Shaping a nanobody against a BON domain protein

A lone tyrosine sits near one end of a largely hydrophobic helix on the target, a BON domain-containing protein from Pirellulaceae. Structures and effects on binding here are all computed, not measured, and reflect a model's judgment of the interface.

Target sequence: MNRNLQSIEFRVKSSLTRVGCVDLIVTDFGDGDVEIAGHVDSYNDRVLAITVTRALPGVRRITDSMRH

Starting nanobody: QVQLVETGGGLVQAGGSLRLSCAASGRLSSDYAMAWFRQAPGTEREFVALIFRDGSTLYADSVKGRFVISRDNDKNMAYLQMNSLKSEDTAIYYCGALRLRYDSGSSIRVNFDYWGQGTQVTVSS

Predicted complex (target, then binder):
Amino acid sequence: MNRNLQSIEFRVKSSLTRVGCVDLIVTDFGDGDVEIAGHVDSYNDRVLAITVTRALPGVRRITDSMRH
Amino acid sequence: QVQLVETGGGLVQAGGSLRLSCAASGRLSSDYAMAWFRQAPGTEREFVALIFRDGSTLYADSVKGRFVISRDNDKNMAYLQMNSLKSEDTAIYYCGALRLRYDSGSSIRVNFDYWGQGTQVTVSS
């Protein structure tokens, strides 16, 4: 895997895409602080996105800006 | 102190089935959920399935329709029935116990309190 493509934003986005959470915007604020924004169709999809992101190494805090 | 122990992994032909079990060696109190993750060499650990205390479930798209998660709250057990297995399902499967909290400002906080050591699933073609 290309080292330039292994940013926390890329890793989070890749993991979200793999579980079907597409069209989400991931922003890395540094120090393990990430934001997830964009559209979700349900509360369950929102929970899935947060759970997948929290499980990745280096993620410490998630700001949930997703809209239903 | 709670420990989670995964069992049921092994070698299976493509198209076959396996059932994984996750046993908690202590009491998990309050509103925990149980989840399965998997990790193949050279990849990130990826979500597979989650089951809440009330029995509702979430699945990764890659396993929907093939995998079924379940739990037995009285026995502190979670199970993952894996059907129609494919070579891309080959991984170490980990069981986790997590709490979800609804913080002010509409945020959801997830904490993984416990993880198991994993069980290997190998799918041959």

Numbering is sequential along each chain, and every mutation belongs to the binder. Initially, its CDR2 and CDR3 loops cover the target helix from Y43 to A55, while framework E44 and E46 form salt bridges with target R11 and R18. Each candidate is made from and compared with the incumbent, the best design so far.

Q: In CDR3, S107 only grazes target D64. What does S107→G do?

A: It is predicted to be beneficial and is kept. G107 brushes target R46 and D64, and binder I108 gains a backbone hydrogen bond to D64, although binder D61 loses its packing against target V19. Glycine's flexibility may help its neighbor settle.

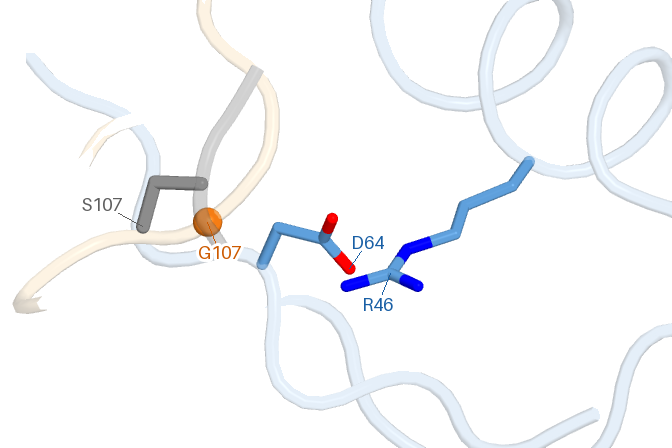
S107→G near target R46 and D64, with the old side chain gray, the new one orange and target residues blue. These views use one predicted model apiece and draw its polar contacts as dashes; the discussion ignores those that don't recur across predictions.

Q: In CDR2, L50 skims target V47 and L58 rests against N44 and L48, while CDR3's S106 pairs backbones with target D64. How do L50→T, L58→V and S106→Y fare?

A: Together they are predicted to be deleterious. No reliable pose emerges, so lost hydrophobic bulk in CDR2 is only a possible cause.

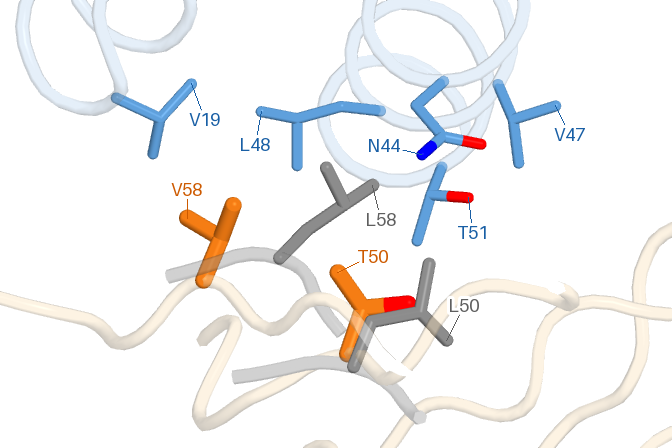
L58→V and L50→T near target N44, V47 and L48.

Q: Binder S56 grazes target N44, Y102 has no steady partner, G107 brushes R46 and D64, and V110 contacts I50, T51 and R54. What follows from S56→K, Y102→G, G107→M and V110→I?

A: The prediction is deleterious. Binder I110 lies against target V47 and I50 but lacks valine's backbone hydrogen bond to R54, and the other new residues make only glancing contacts. Losing that bond or the flexible G107 may contribute.

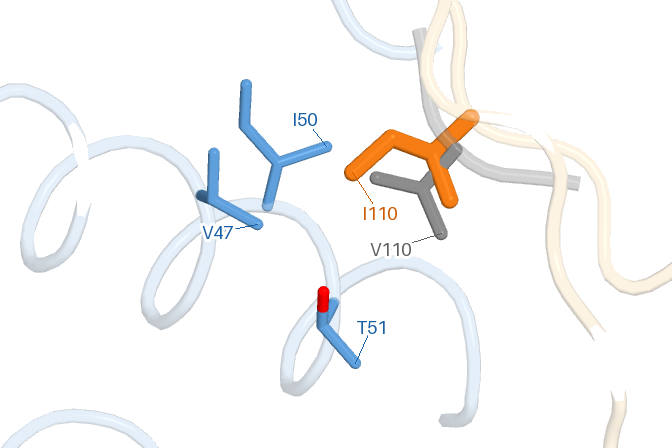
V110→I beside target V47, I50 and T51.

Q: Binder L58 covers target N44 and L48, L100 meets V47, and S106 and I108 bond to D64, with I108 also against Y43 and R46. What about L58→W, L100→F, S106→T and I108→V?

A: This set is predicted to be strongly deleterious, and the binder cannot be placed with confidence. The larger aromatic rings might crowd the helix, but no mutation is isolated.

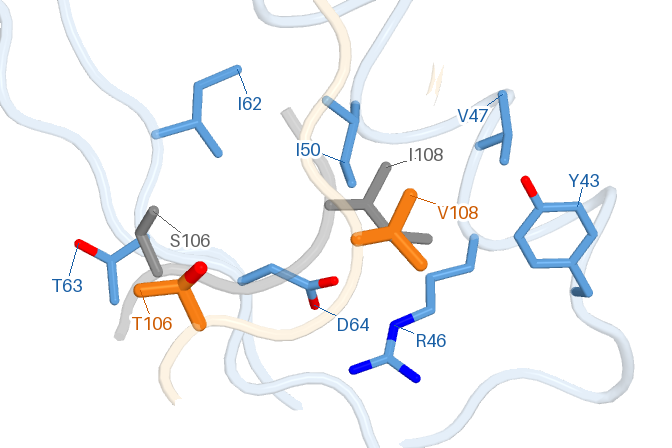
I108→V and S106→T near target Y43, R46 and D64.

Q: Binder F52, S56 and L58 surround target N44, with F52 also on V47 and L58 on L48, while I108 bonds to D64. How do F52→L, S56→L, L58→A and I108→P turn out?

A: A strongly deleterious effect is predicted, with no dependable pose. Proline lacks an amide hydrogen and restricts the backbone, so it could disrupt bonding to target D64. Smaller side chains at binder 52 and 58 could also weaken packing.

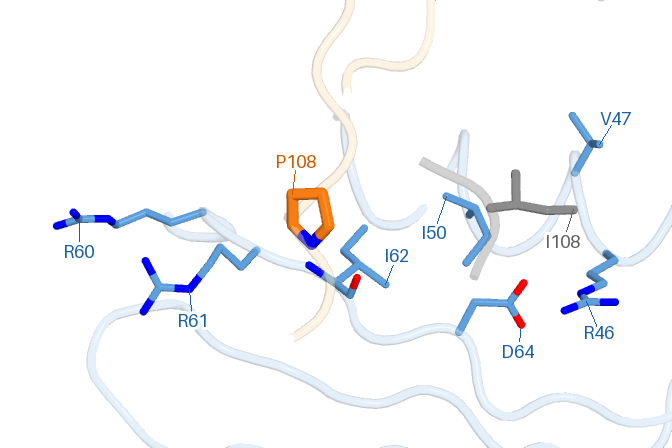
I108→P, laid onto the earlier pose, near target R46, I50, I62 and D64.

Q: CDR2's S56 lightly touches target N44. What does S56→N do alone?

A: It is predicted to be neutral, so the incumbent stays. N56 finds no steady partner, which suggests that little is gained or lost in this setting.

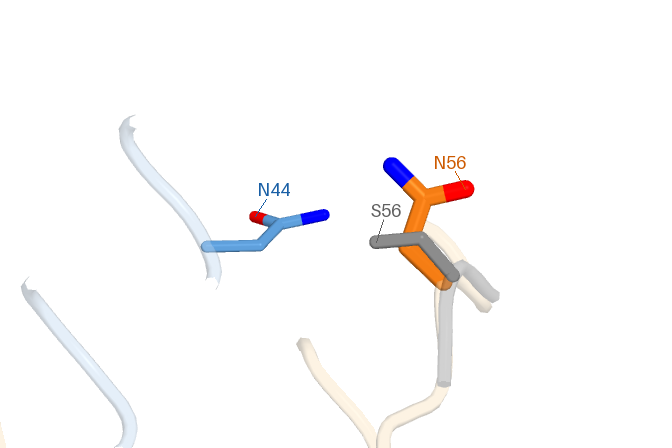
S56→N beside target N44.

Q: Binder L58 contacts target N44 and L48, Y102 has no lasting contact, and I108 engages Y43, R46 and D64. What comes of L58→I, Y102→E and I108→V?

A: The combination is predicted to be beneficial and becomes the incumbent. In a shifted pose, I58 rests on target L48, E102 meets Y43, and V108 pairs backbones with D64. Binder L50, R53 and D54 gain contacts with target L48, Y43 and N44, respectively. These gains apparently outweigh losses by binder V110 and F112 at target T51, R54 and A55.

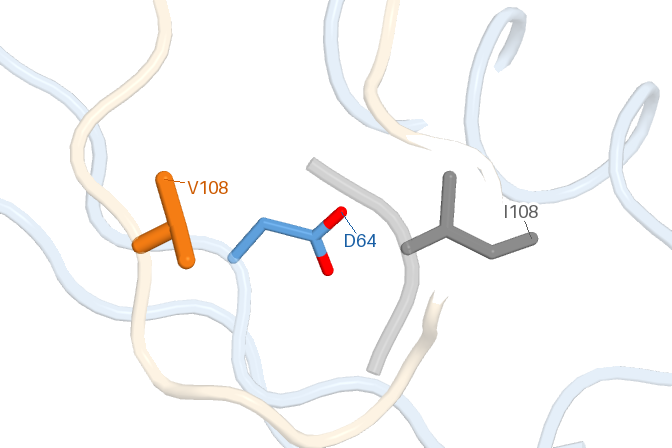
I108→V beside target D64, with the old binder laid onto the new pose.

Q: Binder E102 leans on target Y43, and V108 shares a backbone hydrogen bond with D64. What is the effect of E102→M and V108→Q?

A: The pair is predicted to be deleterious. Q108 preserves the bond, but M102 has no stable contact. Losing the packing on target Y43 is a plausible cause, though the glutamine may also matter.

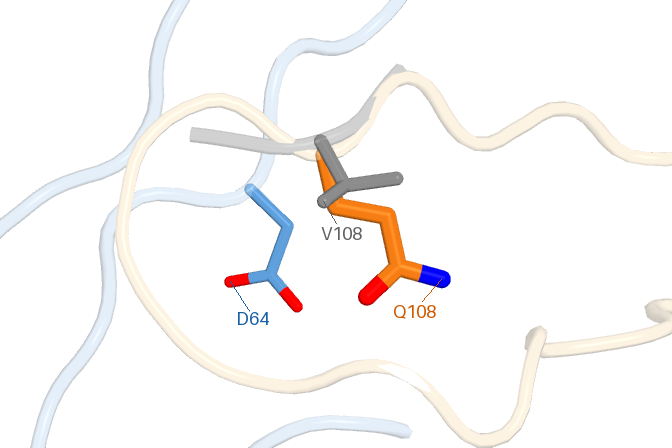
V108→Q beside target D64.

Q: CDR3's V110 nestles against target I50, I62 and D64 and pairs backbones with I62. How does V110→I fare alone?

A: It is predicted to be deleterious. The pose shifts, and I110 sits on target V47 and I50 without the I62 pairing. Binder L50, R53 and D54 lose their recently gained contacts, though others form. The extra carbon seems to fit this arrangement poorly.

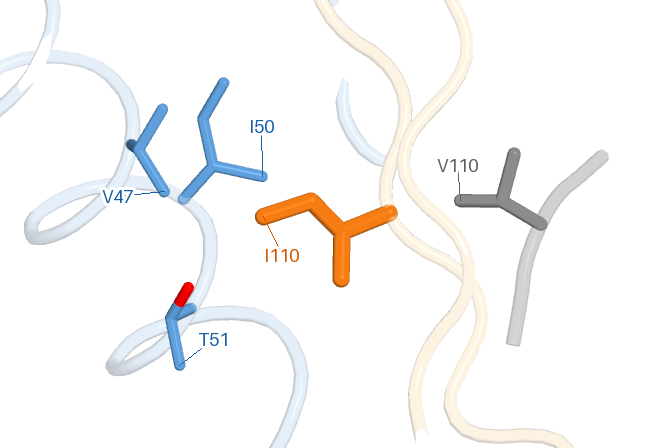
V110→I near target V47, I50 and T51, with the old binder laid onto the new pose.

Q: Binder L50 covers target V47 and L48, R101 makes a backbone hydrogen bond to R46, S106 grazes D64, and F112 meets T51 and R54. What about L50→F, R101→D, S106→K and F112→Y?

A: The predicted effect is strongly deleterious. Larger rings and altered charges arrive together, and without a trustworthy pose, contacts cannot explain the result.

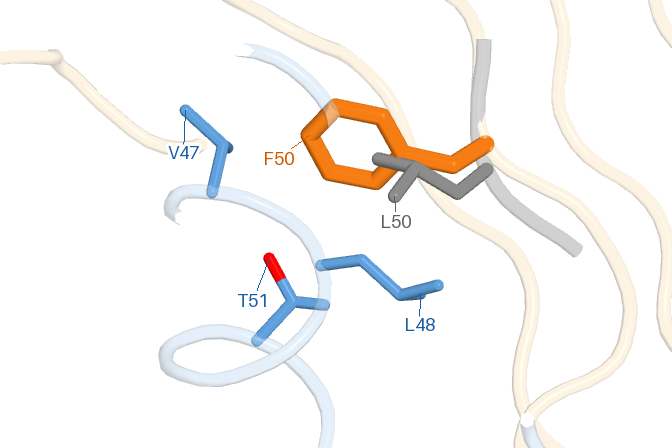
L50→F near target V47, L48 and T51.

Q: In CDR3, L98 and L100 both touch target V47 and I50, and L100 also reaches Y43 and R46. What do L98→Y and L100→I do?

A: They are predicted to be deleterious. Y98 hydrogen-bonds to target T51 and the V47 backbone but leaves I50, while binder I100 loses target R46. The new bonds may not repay the lost packing.

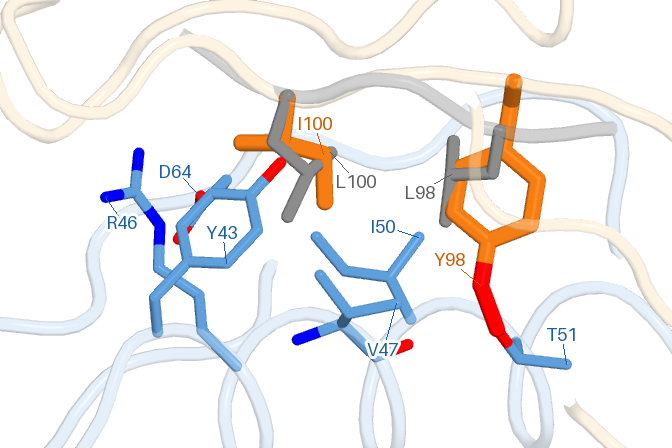
L100→I and L98→Y near target Y43, R46, V47, I50 and T51.

Q: CDR2's D54 hydrogen-bonds to target N44, and binder L100 lies along the helix with a backbone bond to Y43. How do D54→E and L100→P fare?

A: This candidate is predicted to be deleterious. E54 retains its bond, whereas P100 keeps only packing against target Y43. The lost backbone bond and helix coverage make proline the likelier cause.

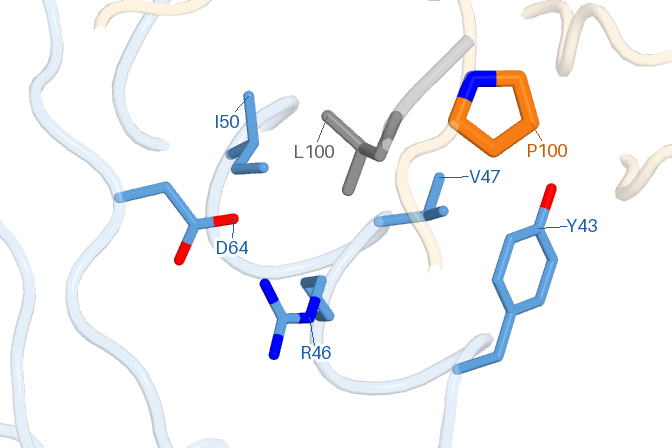
L100→P near target Y43, R46, V47 and I50.

Q: CDR1's A35 skims target T51, S56 skims N44, and R109 presses against the similarly charged R61. What follows from A35→L, S56→D and R109→W?

A: These are predicted to be strongly deleterious, and the pose is too uncertain to show why. Removing a like-charge pairing is evidently not enough here, perhaps because of the added bulk.

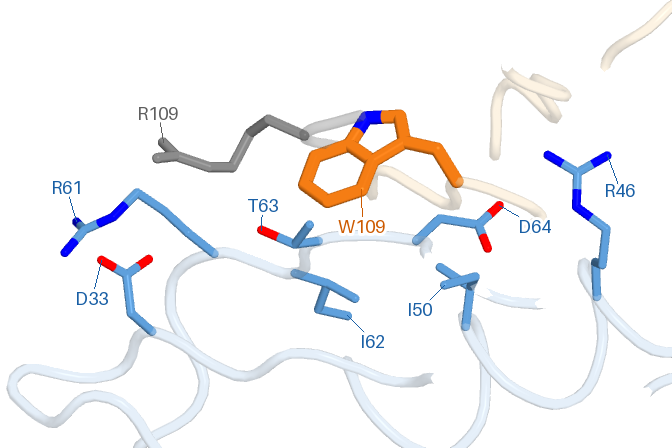
R109→W, laid onto the earlier pose, near target R61, I62 and D64.

Q: Binder L100 spans target Y43 to I50, G105 and V110 pair backbones with M66 and I62, and F112 covers T51 and R54. What comes of L100→I, G105→S, V110→I and F112→I?

A: The set is predicted to be beneficial and is carried forward. The pose shifts, both pairings disappear, and I100 only brushes the helix. However, I110 lies across target V47, I50 and T51 with a backbone bond to R54, and I112 meets R54 and A55. Binder F52 and I58 gain packing on target Y43 and N44. Since V110→I alone is predicted to hurt, its value probably depends on its neighbors.

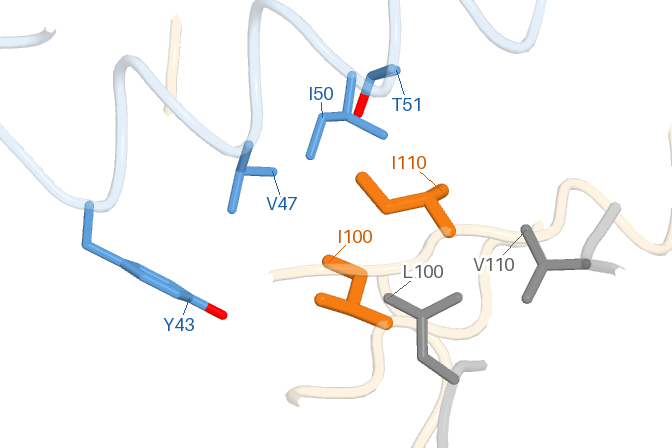
V110→I and L100→I near target Y43, V47, I50 and T51, with the old binder laid onto the new pose.

Q: CDR3's I112 sits against target R54 and A55. What does I112→L do?

A: The swap is predicted to be deleterious. L112 merely grazes both residues, and framework W115 loses its contact with target A55. Leucine branches farther from the backbone, which probably fits this spot less snugly.

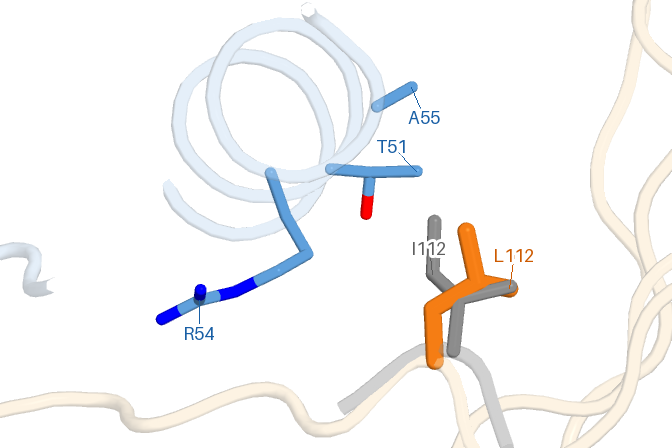
I112→L near target T51, R54 and A55.

Q: CDR2's I58 touches target N44, V47 and L48. What happens with the reversion I58→L?

A: A deleterious effect is predicted. L58 retains target N44 and L48 but misses V47, suggesting that isoleucine's shape better follows the helix in this pose.

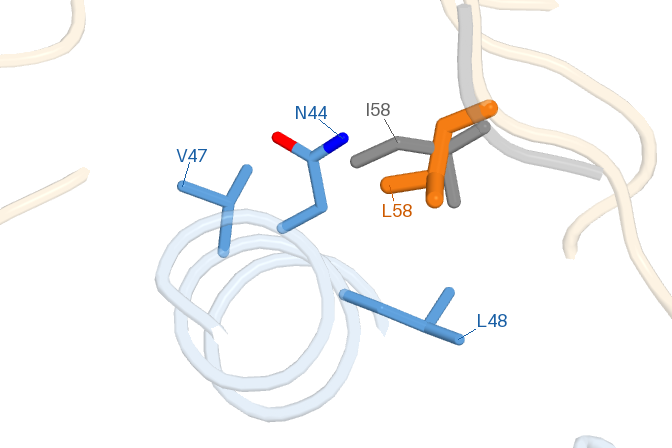
I58→L beside target N44, V47 and L48.

Q: Binder S56 now has no steady partner, and S106 just reaches target D64. How do S56→N and S106→G fare?

A: They are predicted to be beneficial, and both are kept. N56 hydrogen-bonds to target N44 and G106 brushes R46, although binder I110 loses its backbone bond to target R54. The changed pose may let the previously neutral asparagine reach its partner, but its share cannot be separated from glycine's.

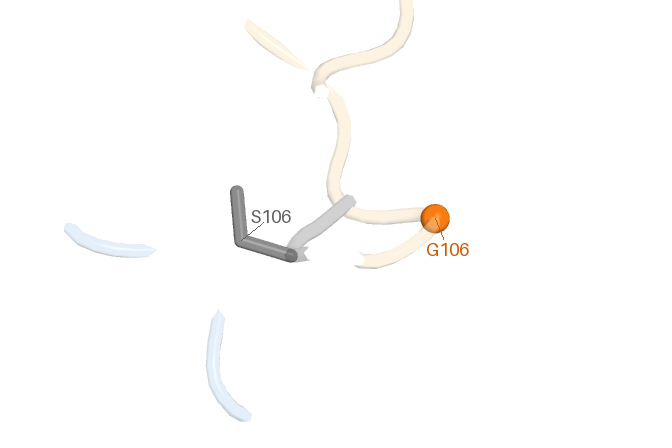
S106→G, with the old binder laid onto the new pose and no target residue close enough to draw.

This candidate is the best overall, with a predicted interface that is confident and far better than the starting one. It carries S56→N, L58→I, L100→I, Y102→E, G105→S, S106→G, S107→G, I108→V, V110→I and F112→I.

Final nanobody: QVQLVETGGGLVQAGGSLRLSCAASGRLSSDYAMAWFRQAPGTEREFVALIFRDGNTIYADSVKGRFVISRDNDKNMAYLQMNSLKSEDTAIYYCGALRIREDSSGGVRINIDYWGQGTQVTVSS

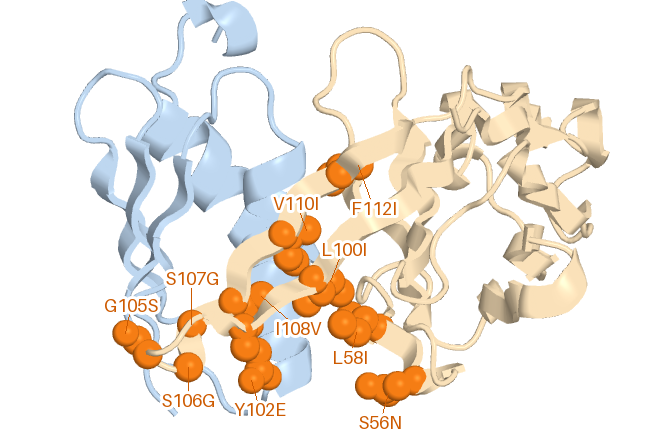
The final complex, with the target pale blue, the binder pale orange and side chains that differ from the start as orange spheres.

The predictions favor compact, branched hydrophobic side chains along the target helix: binder I58, L98, I100, V108, I110 and I112 together cover target V47, L48, I50, T51 and A55. Shape matters, since isoleucine outperforms leucine at binder 58 and 112. The binder's original aromatics F37, F47, F52 and W115 complete the packing, and its acidic E44 and E46 pair with target R11 and R18.

At the helix's tyrosine end, the favored design places binder E102 against target Y43 and N56 within bonding reach of target N44. It also has glycine at binder 107, beside a backbone hydrogen bond from 108 to target D64. The predictions discourage proline at binder 100 or 108 and new aromatic bulk against the helix, though those warnings come from combined mutations. Isoleucine at binder 110 is favored only alongside other CDR3 changes.